# A nanobody against a NifU C-terminal domain

The surface covered by this nanobody had two parts: a helical stretch rich in hydrophobic and aromatic side chains, and a neighbouring strand that ran into an acidic tail. It belonged to the NIF system FeS cluster assembly NifU C-terminal domain-containing protein from Candidatus Babeliales, of which the sequence may represent one domain.

Target sequence: MGLVDNNQLLVQVRQELEQMQPYVQSHGGEIELVCVKDYNVVIRLKGACDTCPLSFYTVTFGLEQRLQKTINPAIRIIVED

Starting nanobody, 124 residues: QVQLQESGGGLVQAGGSLRLSCAASEHIFSIYGGGWFRQAPGKEREFVAAINVKDGNTYYADSVKGRFTISRDNAKRTQYLQMSSLKPEDTAVYYCAALISYRSGSRRIKILYWGQGTQVTVSS

Numbering runs sequentially along each chain rather than by an antibody scheme. Nothing was measured in the laboratory: all structures and binding effects were computed predictions. A script chose the mutations, and each candidate was built on, and compared with, the best design so far.

## A50V + L99V + L112F

A50V + L99V + L112F gave a predicted loss. In the binder, Ala50 in CDR2 had rested on target Tyr57, while CDR3 residues Leu99 and Leu112 had covered target Phe56, Tyr57 and Phe61. The candidate had no reliable binding pose, so its new contacts could not be read.

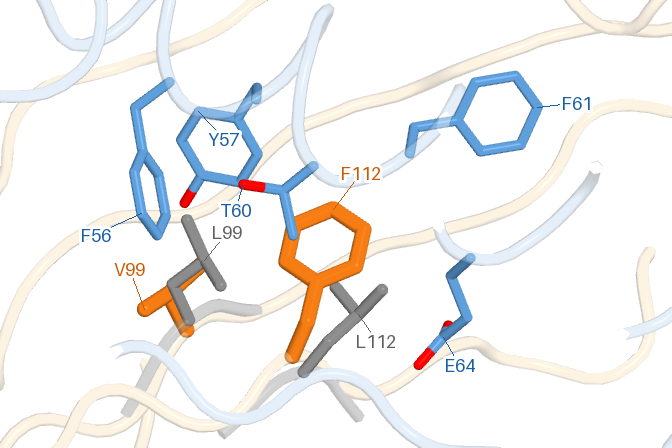
L112F and L99V near target Phe56, Tyr57 and Phe61, with old side chains gray, new ones orange and target residues blue. Each close-up shows one of several predicted models, with close polar atoms joined by dashes; a bond that most other predictions lack is treated as absent in the text.

## I51M + N52Q + A97Y

A predicted loss followed I51M + N52Q + A97Y. Binder position 51 in CDR2 only grazed the target either way. The longer Gln52 reached target Pro53, and Tyr97 in CDR3 met target Tyr57, where alanine had made no lasting contact. These added contacts did not explain the loss.

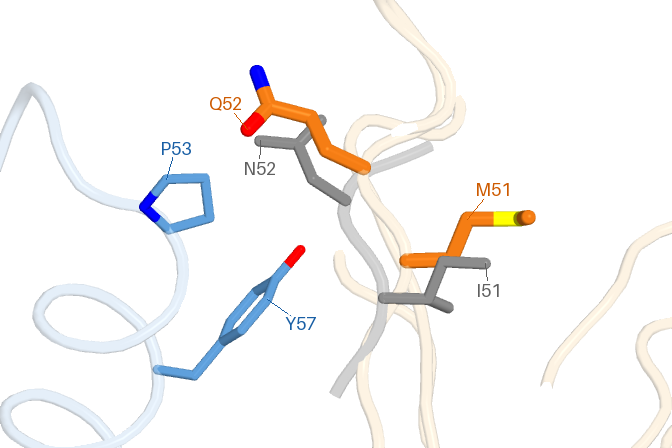
N52Q and I51M beside target Pro53 and Tyr57.

## G33Y + I111L

G33Y + I111L also produced a predicted loss. Replacing the CDR1 glycine put a ring against target Pro53 and Tyr57, and binder Leu111 in CDR3 settled on target Ile78. Other contacts formed too, but binder Tyr59 left target Leu54 and binder Ile109 left Ile78. The new packing may have come at the expense of the old.

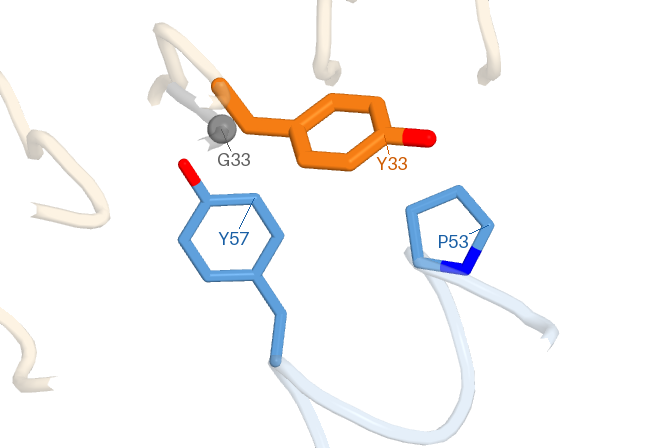
G33Y with target Pro53 and Tyr57.

## I109L + L112I

I109L + L112I brought a predicted gain and became the best design so far. Both CDR3 mutations changed branching without changing size. Binder Leu109 kept target Ile78 and Glu80 but released Val79. Binder Ile112 lay across target Tyr57, Thr60 and Phe61, where leucine had engaged only Phe61. Binder Lys110 also gained a salt bridge to target Asp50. A closer fit to the helix was a plausible cause, though neither mutation was tested alone.

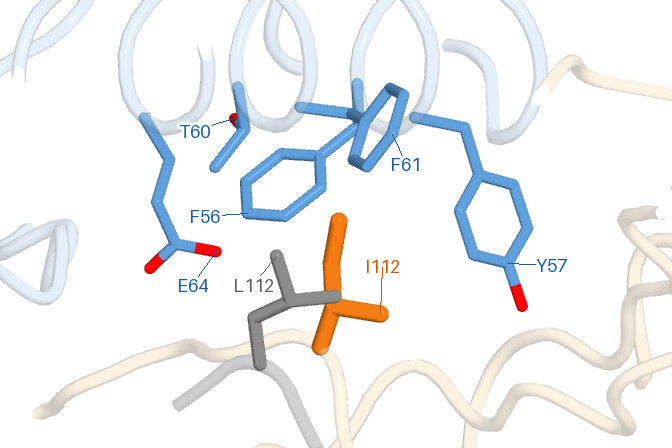
L112I among target Phe56, Tyr57, Thr60 and Phe61.

## L99T + R108D

The outcome of L99T + R108D was a predicted loss. Binder Thr99 hydrogen-bonded to target Tyr57 but gave up leucine's packing against that ring and Pro53. Binder Asp108 in CDR3 kept the backbone hydrogen bond to target Asp81, yet brought a negative charge close to it. Reduced hydrophobic cover and charge repulsion could each have contributed.

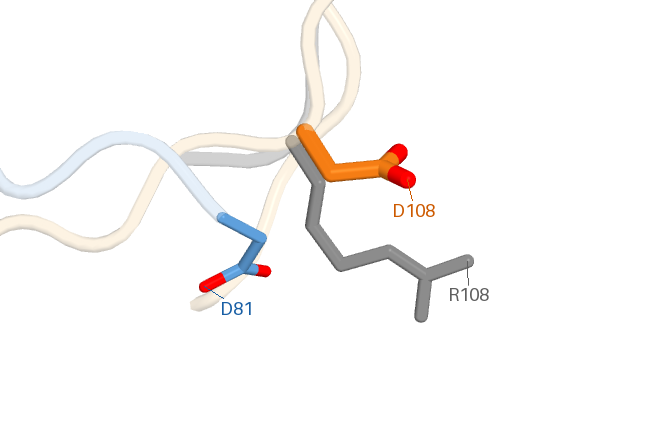
R108D next to target Asp81.

## D55S + L99I

With D55S + L99I came a predicted gain, and both mutations were carried forward. Binder position 55 in CDR2 had no stable target contact before or after. Binder Ile99 covered target Pro53, Phe56 and Tyr57, just as leucine had. Elsewhere, binder Tyr32 engaged target Asp50 and binder Ile111 met target Arg76. A subtle repositioning of the loops was possible, but the mutated residues' own contacts did not explain the gain.

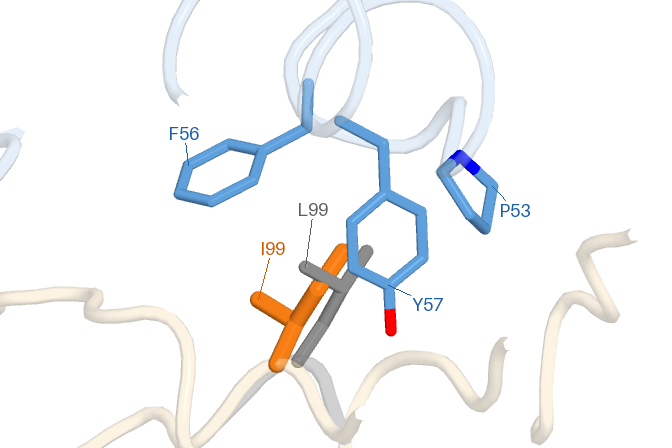
L99I against target Pro53, Phe56 and Tyr57.

## G33M + I51M

G33M + I51M led to a predicted loss. Binder Met33 kept glycine's backbone hydrogen bond to target Tyr57 and added packing there and on Pro53, while Met51 sat clear of the target. However, binder Tyr32 lost target Asp50, and framework Phe37 lost target Phe61. As with tyrosine earlier, a large side chain at binder position 33 may have displaced other contacts.

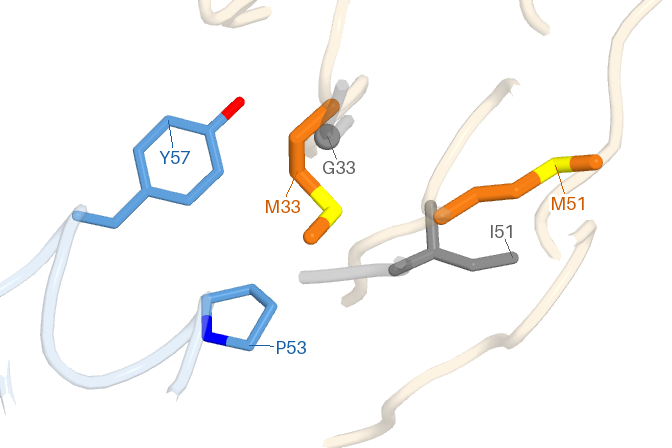
G33M and I51M near target Pro53 and Tyr57.

## G35R + I111L

G35R + I111L caused a large predicted loss. Binder Arg35 in CDR1 lay against target Tyr57, but the backbone hydrogen bonds from binder positions 33 and 35 to that residue disappeared. Binder Leu111 merely brushed target Arg76, which isoleucine had packed against. Glycine has no side chain, and that probably let Tyr57 approach the binder's backbone.

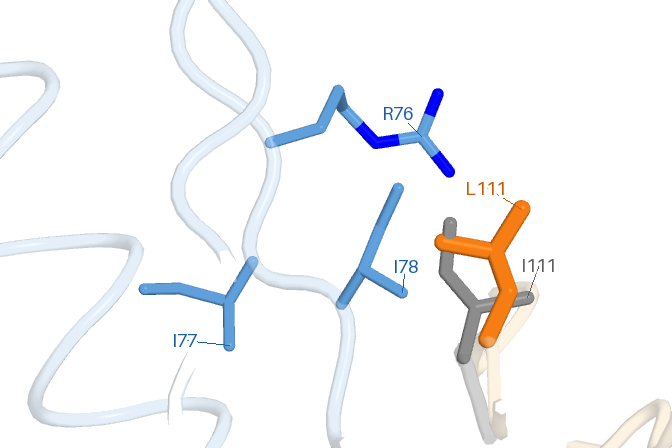
I111L alongside target Arg76, Ile77 and Ile78.

## I51M + R108H

I51M + R108H left predicted binding essentially unchanged and was not kept. Binder position 51 remained peripheral, and His108 preserved arginine's backbone hydrogen bond and packing with target Asp81. Arginine itself therefore seemed dispensable here. The tolerance of I51M also pointed to G33M as the likelier cause of the loss when those two were paired.

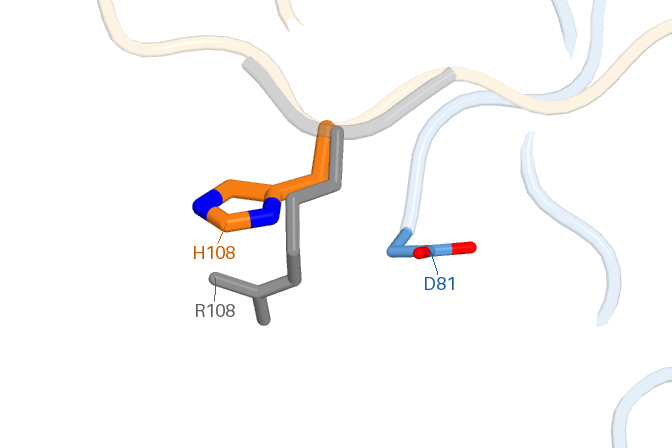
R108H beside target Asp81.

## A97V + I112W

A large predicted loss came from A97V + I112W. Binder Ala97 had by then both packed against target Tyr57 and hydrogen-bonded to it through the backbone, and valine did neither. Binder Trp112 retained target Tyr57 and Thr60 but lost Phe56, Phe61 and a backbone hydrogen bond to Arg76. Both larger side chains probably fitted poorly in this close-packed region.

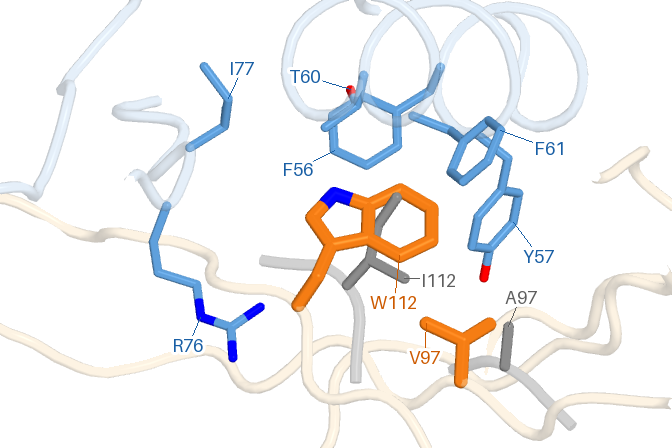
I112W and A97V with target Phe56, Tyr57, Thr60, Phe61 and Arg76.

## G35S + A98D + L109V

For G35S + A98D + L109V, the predicted loss was large. Even serine at binder position 35 replaced the backbone hydrogen bond to target Tyr57 with packing, and binder Ala50 and Ala97 lost their packing on that ring. Binder Asp98 in CDR3 hardly reached Tyr57, like the alanine before it. The shorter Val109 held target Ile78 but lost Glu80. Disturbance around Tyr57 was a likely contributor.

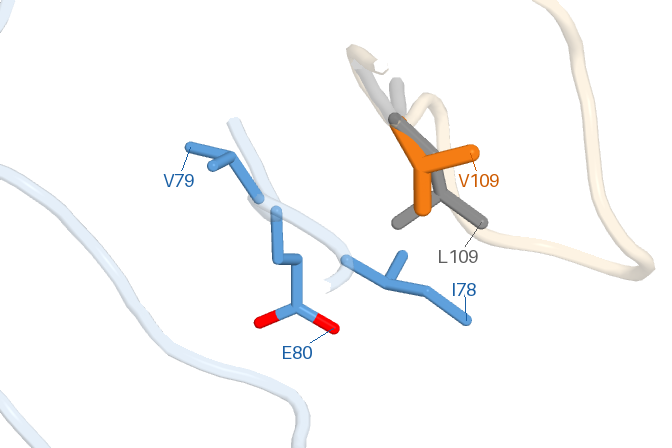
L109V by target Ile78, Val79 and Glu80.

## G35Y + Y59K

G35Y + Y59K resulted in a large predicted loss. Binder Tyr35 hydrogen-bonded to the backbone of target Pro53 and leaned on Tyr57, but glycine's backbone bond to Tyr57 was again gone. In CDR2, binder Tyr59 had spanned target Cys52, Pro53 and Leu54, whereas lysine kept only Leu54. Three very different replacements of Gly35 had now accompanied large losses, suggesting little room there, although each came with other mutations.

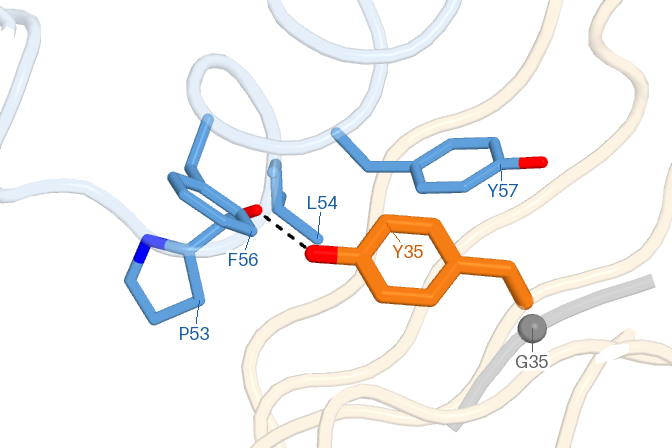
G35Y among target Pro53, Leu54, Phe56 and Tyr57.

## N52Y + R107Y

N52Y + R107Y yielded a predicted loss. Binder Tyr52 stayed against target Pro53 but lacked asparagine's hydrogen bond to the target Thr51 backbone. In CDR3, Tyr107 still touched target Glu80 but, being uncharged, could not replace arginine's salt bridge. Binder Tyr32 and Lys110 also lost their hold on target Asp50. The rings apparently preserved packing while sacrificing useful polar interactions.

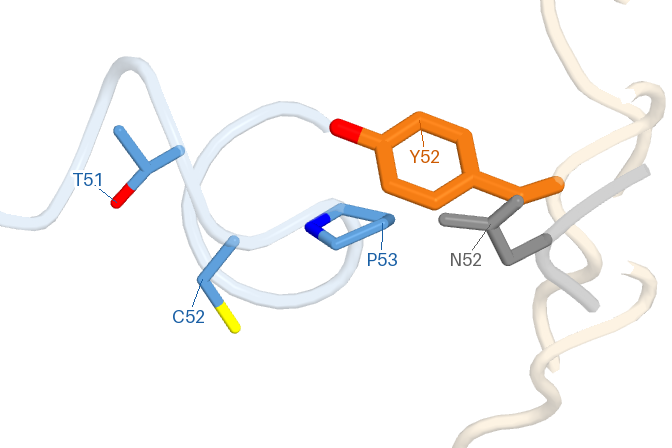
N52Y near target Thr51, Cys52 and Pro53.

## Y32F + A50E

Y32F + A50E gave a large predicted loss, with no dependable pose to inspect. In CDR1, binder Tyr32 had contacted target Asp50 and Thr51 and hydrogen-bonded to the Asp50 backbone, and phenylalanine lacks its hydroxyl. Binder Glu50 introduced bulk and charge where alanine had met target Tyr57. Both candidates that enlarged Ala50 lacked a reliable pose, hinting at limited space.

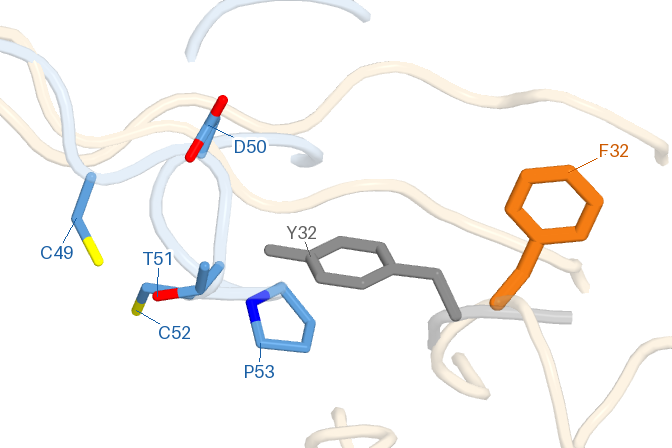
Y32F, laid onto the earlier design's pose, beside target Asp50, Thr51 and Pro53.

## R103Y + S104D + K110R

R103Y + S104D + K110R delivered a predicted gain and became the best design so far. Binder positions 103 and 104 in CDR3 made no persistent target contact in either form. Binder Arg110 kept lysine's salt bridges to target Asp50 and Asp81, its packing on Phe56 and its backbone bond to Val79. It added a hydrogen bond to the Asp50 backbone and packing on Val79.

Arginine's broad guanidinium group can donate hydrogen bonds in several directions, making K110R a plausible but not isolated cause. The gain came even though binder Tyr32 released target Asp50 and binder Asn52 lost its bond to target Thr51.

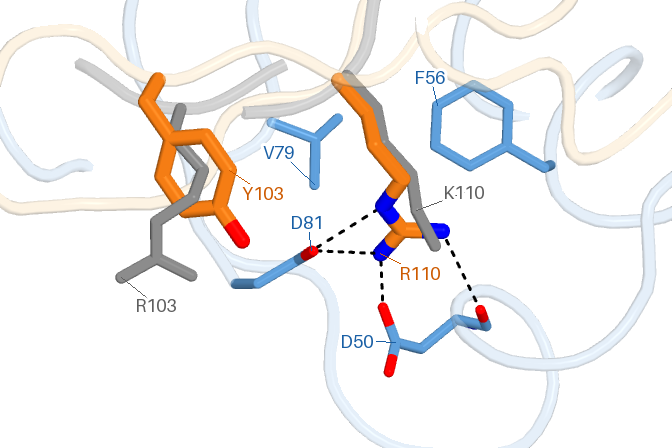
K110R and R103Y, with target Asp50, Phe56, Val79 and Asp81.

## Y59V + L109Y

Y59V + L109Y registered a predicted loss. Binder Val59, like lysine earlier, retained target Leu54 but not Cys52 or Pro53. Binder Tyr109 touched target Ile78 and Glu80 as leucine had, while binder Arg107 now lay near the like-charged target Arg44. Losing the broad ring at binder position 59 was one reasonable explanation.

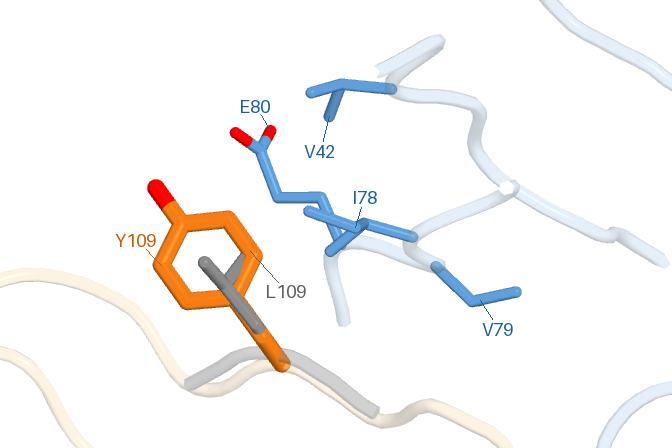
L109Y next to target Val42, Ile78, Val79 and Glu80.

## R108A + R110G

The predicted loss from R108A + R110G was large. Both binder positions kept their backbone hydrogen bonds to the target, at Asp81 and Val79 respectively. However, Ala108 no longer packed against Asp81, and Gly110 forfeited the salt bridges to target Asp50 and Asp81 and the packing on Phe56 and Val79. Backbone pairing alone seemed insufficient to make up for these side chains.

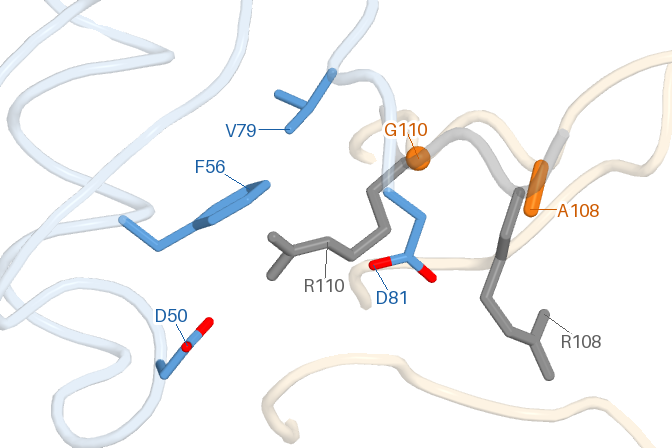
R110G and R108A with target Asp50, Phe56, Val79 and Asp81.

## Y32L + G33S + I111A

Y32L + G33S + I111A made no appreciable predicted difference and was not adopted. Binder position 32 was already disengaged and stayed so. Binder Ser33 kept the backbone bond to target Tyr57 and added packing there and on Pro53, while Ala111 gave up target Arg76 and Ile78. Binder Ala97 and Ala98 lost backbone bonds to Tyr57. Either these changes mattered little or they offset one another.

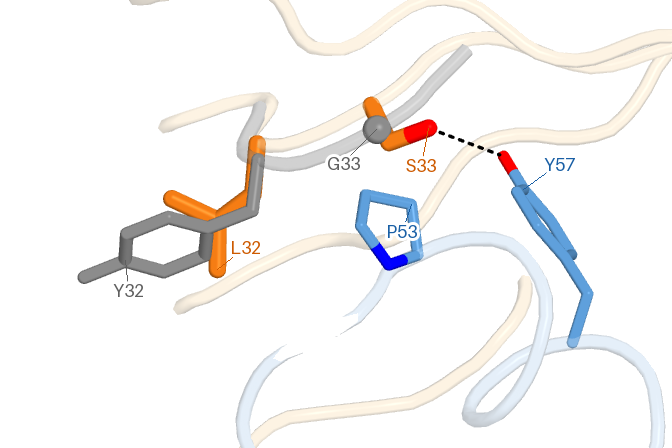
G33S and Y32L near target Pro53 and Tyr57.

## R107W + I112P

R107W + I112P produced a large predicted loss. Binder Trp107, like tyrosine before it, touched target Glu80 without a salt bridge. Binder Pro112 kept only target Phe56, losing Tyr57, Thr60, Phe61 and the backbone bond to Arg76. Proline constrains the backbone and lacks an amide hydrogen, so it may have distorted CDR3. Binder Gly35, Phe37 and Glu44 lost contacts as well.

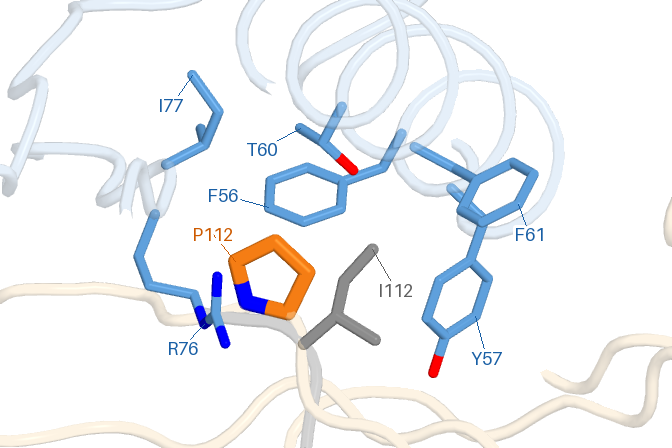
I112P among target Phe56, Tyr57, Thr60, Phe61 and Arg76.

## The resulting design

The best design overall carried D55S + L99I + R103Y + S104D + I109L + K110R + L112I. It showed a large predicted gain over the starting nanobody, and its interface was modelled with confidence.

Final sequence: QVQLQESGGGLVQAGGSLRLSCAASEHIFSIYGGGWFRQAPGKEREFVAAINVKSGNTYYADSVKGRFTISRDNAKRTQYLQMSSLKPEDTAVYYCAAIISYYDGSRRLRIIYWGQGTQVTVSS

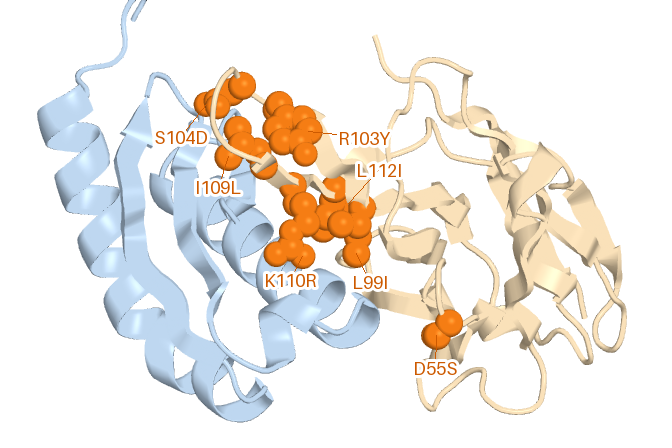
The whole final complex, with the target pale blue, the binder pale orange and side chains that differ from the start as orange spheres.

## What this target wanted from a binder

Because mutations always came in groups, these preferences were inferences. Around target Tyr57, the predictions favored small binder residues that left the backbone accessible: Gly35, Ala50, Ala97, and glycine or perhaps serine at 33. They favored isoleucine at binder positions 99 and 112 over the hydrophobic helix, and Tyr59 across target Cys52, Pro53 and Leu54. Framework Phe37, Phe47 and Trp114 added hydrophobic cover and Glu44 paired with target Lys69, but these were never varied.

Along the target's strand and tail, the predictions favored backbone pairing through binder positions 108 and 110, with Leu109 against target Ile78. They also favored positive charge, with binder Arg107 facing target Glu80 and Arg110 linking target Asp50 and Asp81. Histidine appeared acceptable at binder position 108.

The changes to avoid, by the same predictions, were added bulk around target Tyr57, an aromatic residue or proline at binder position 112, an acid beside target Asp81, and removal of the positive charge at binder position 107 or 110.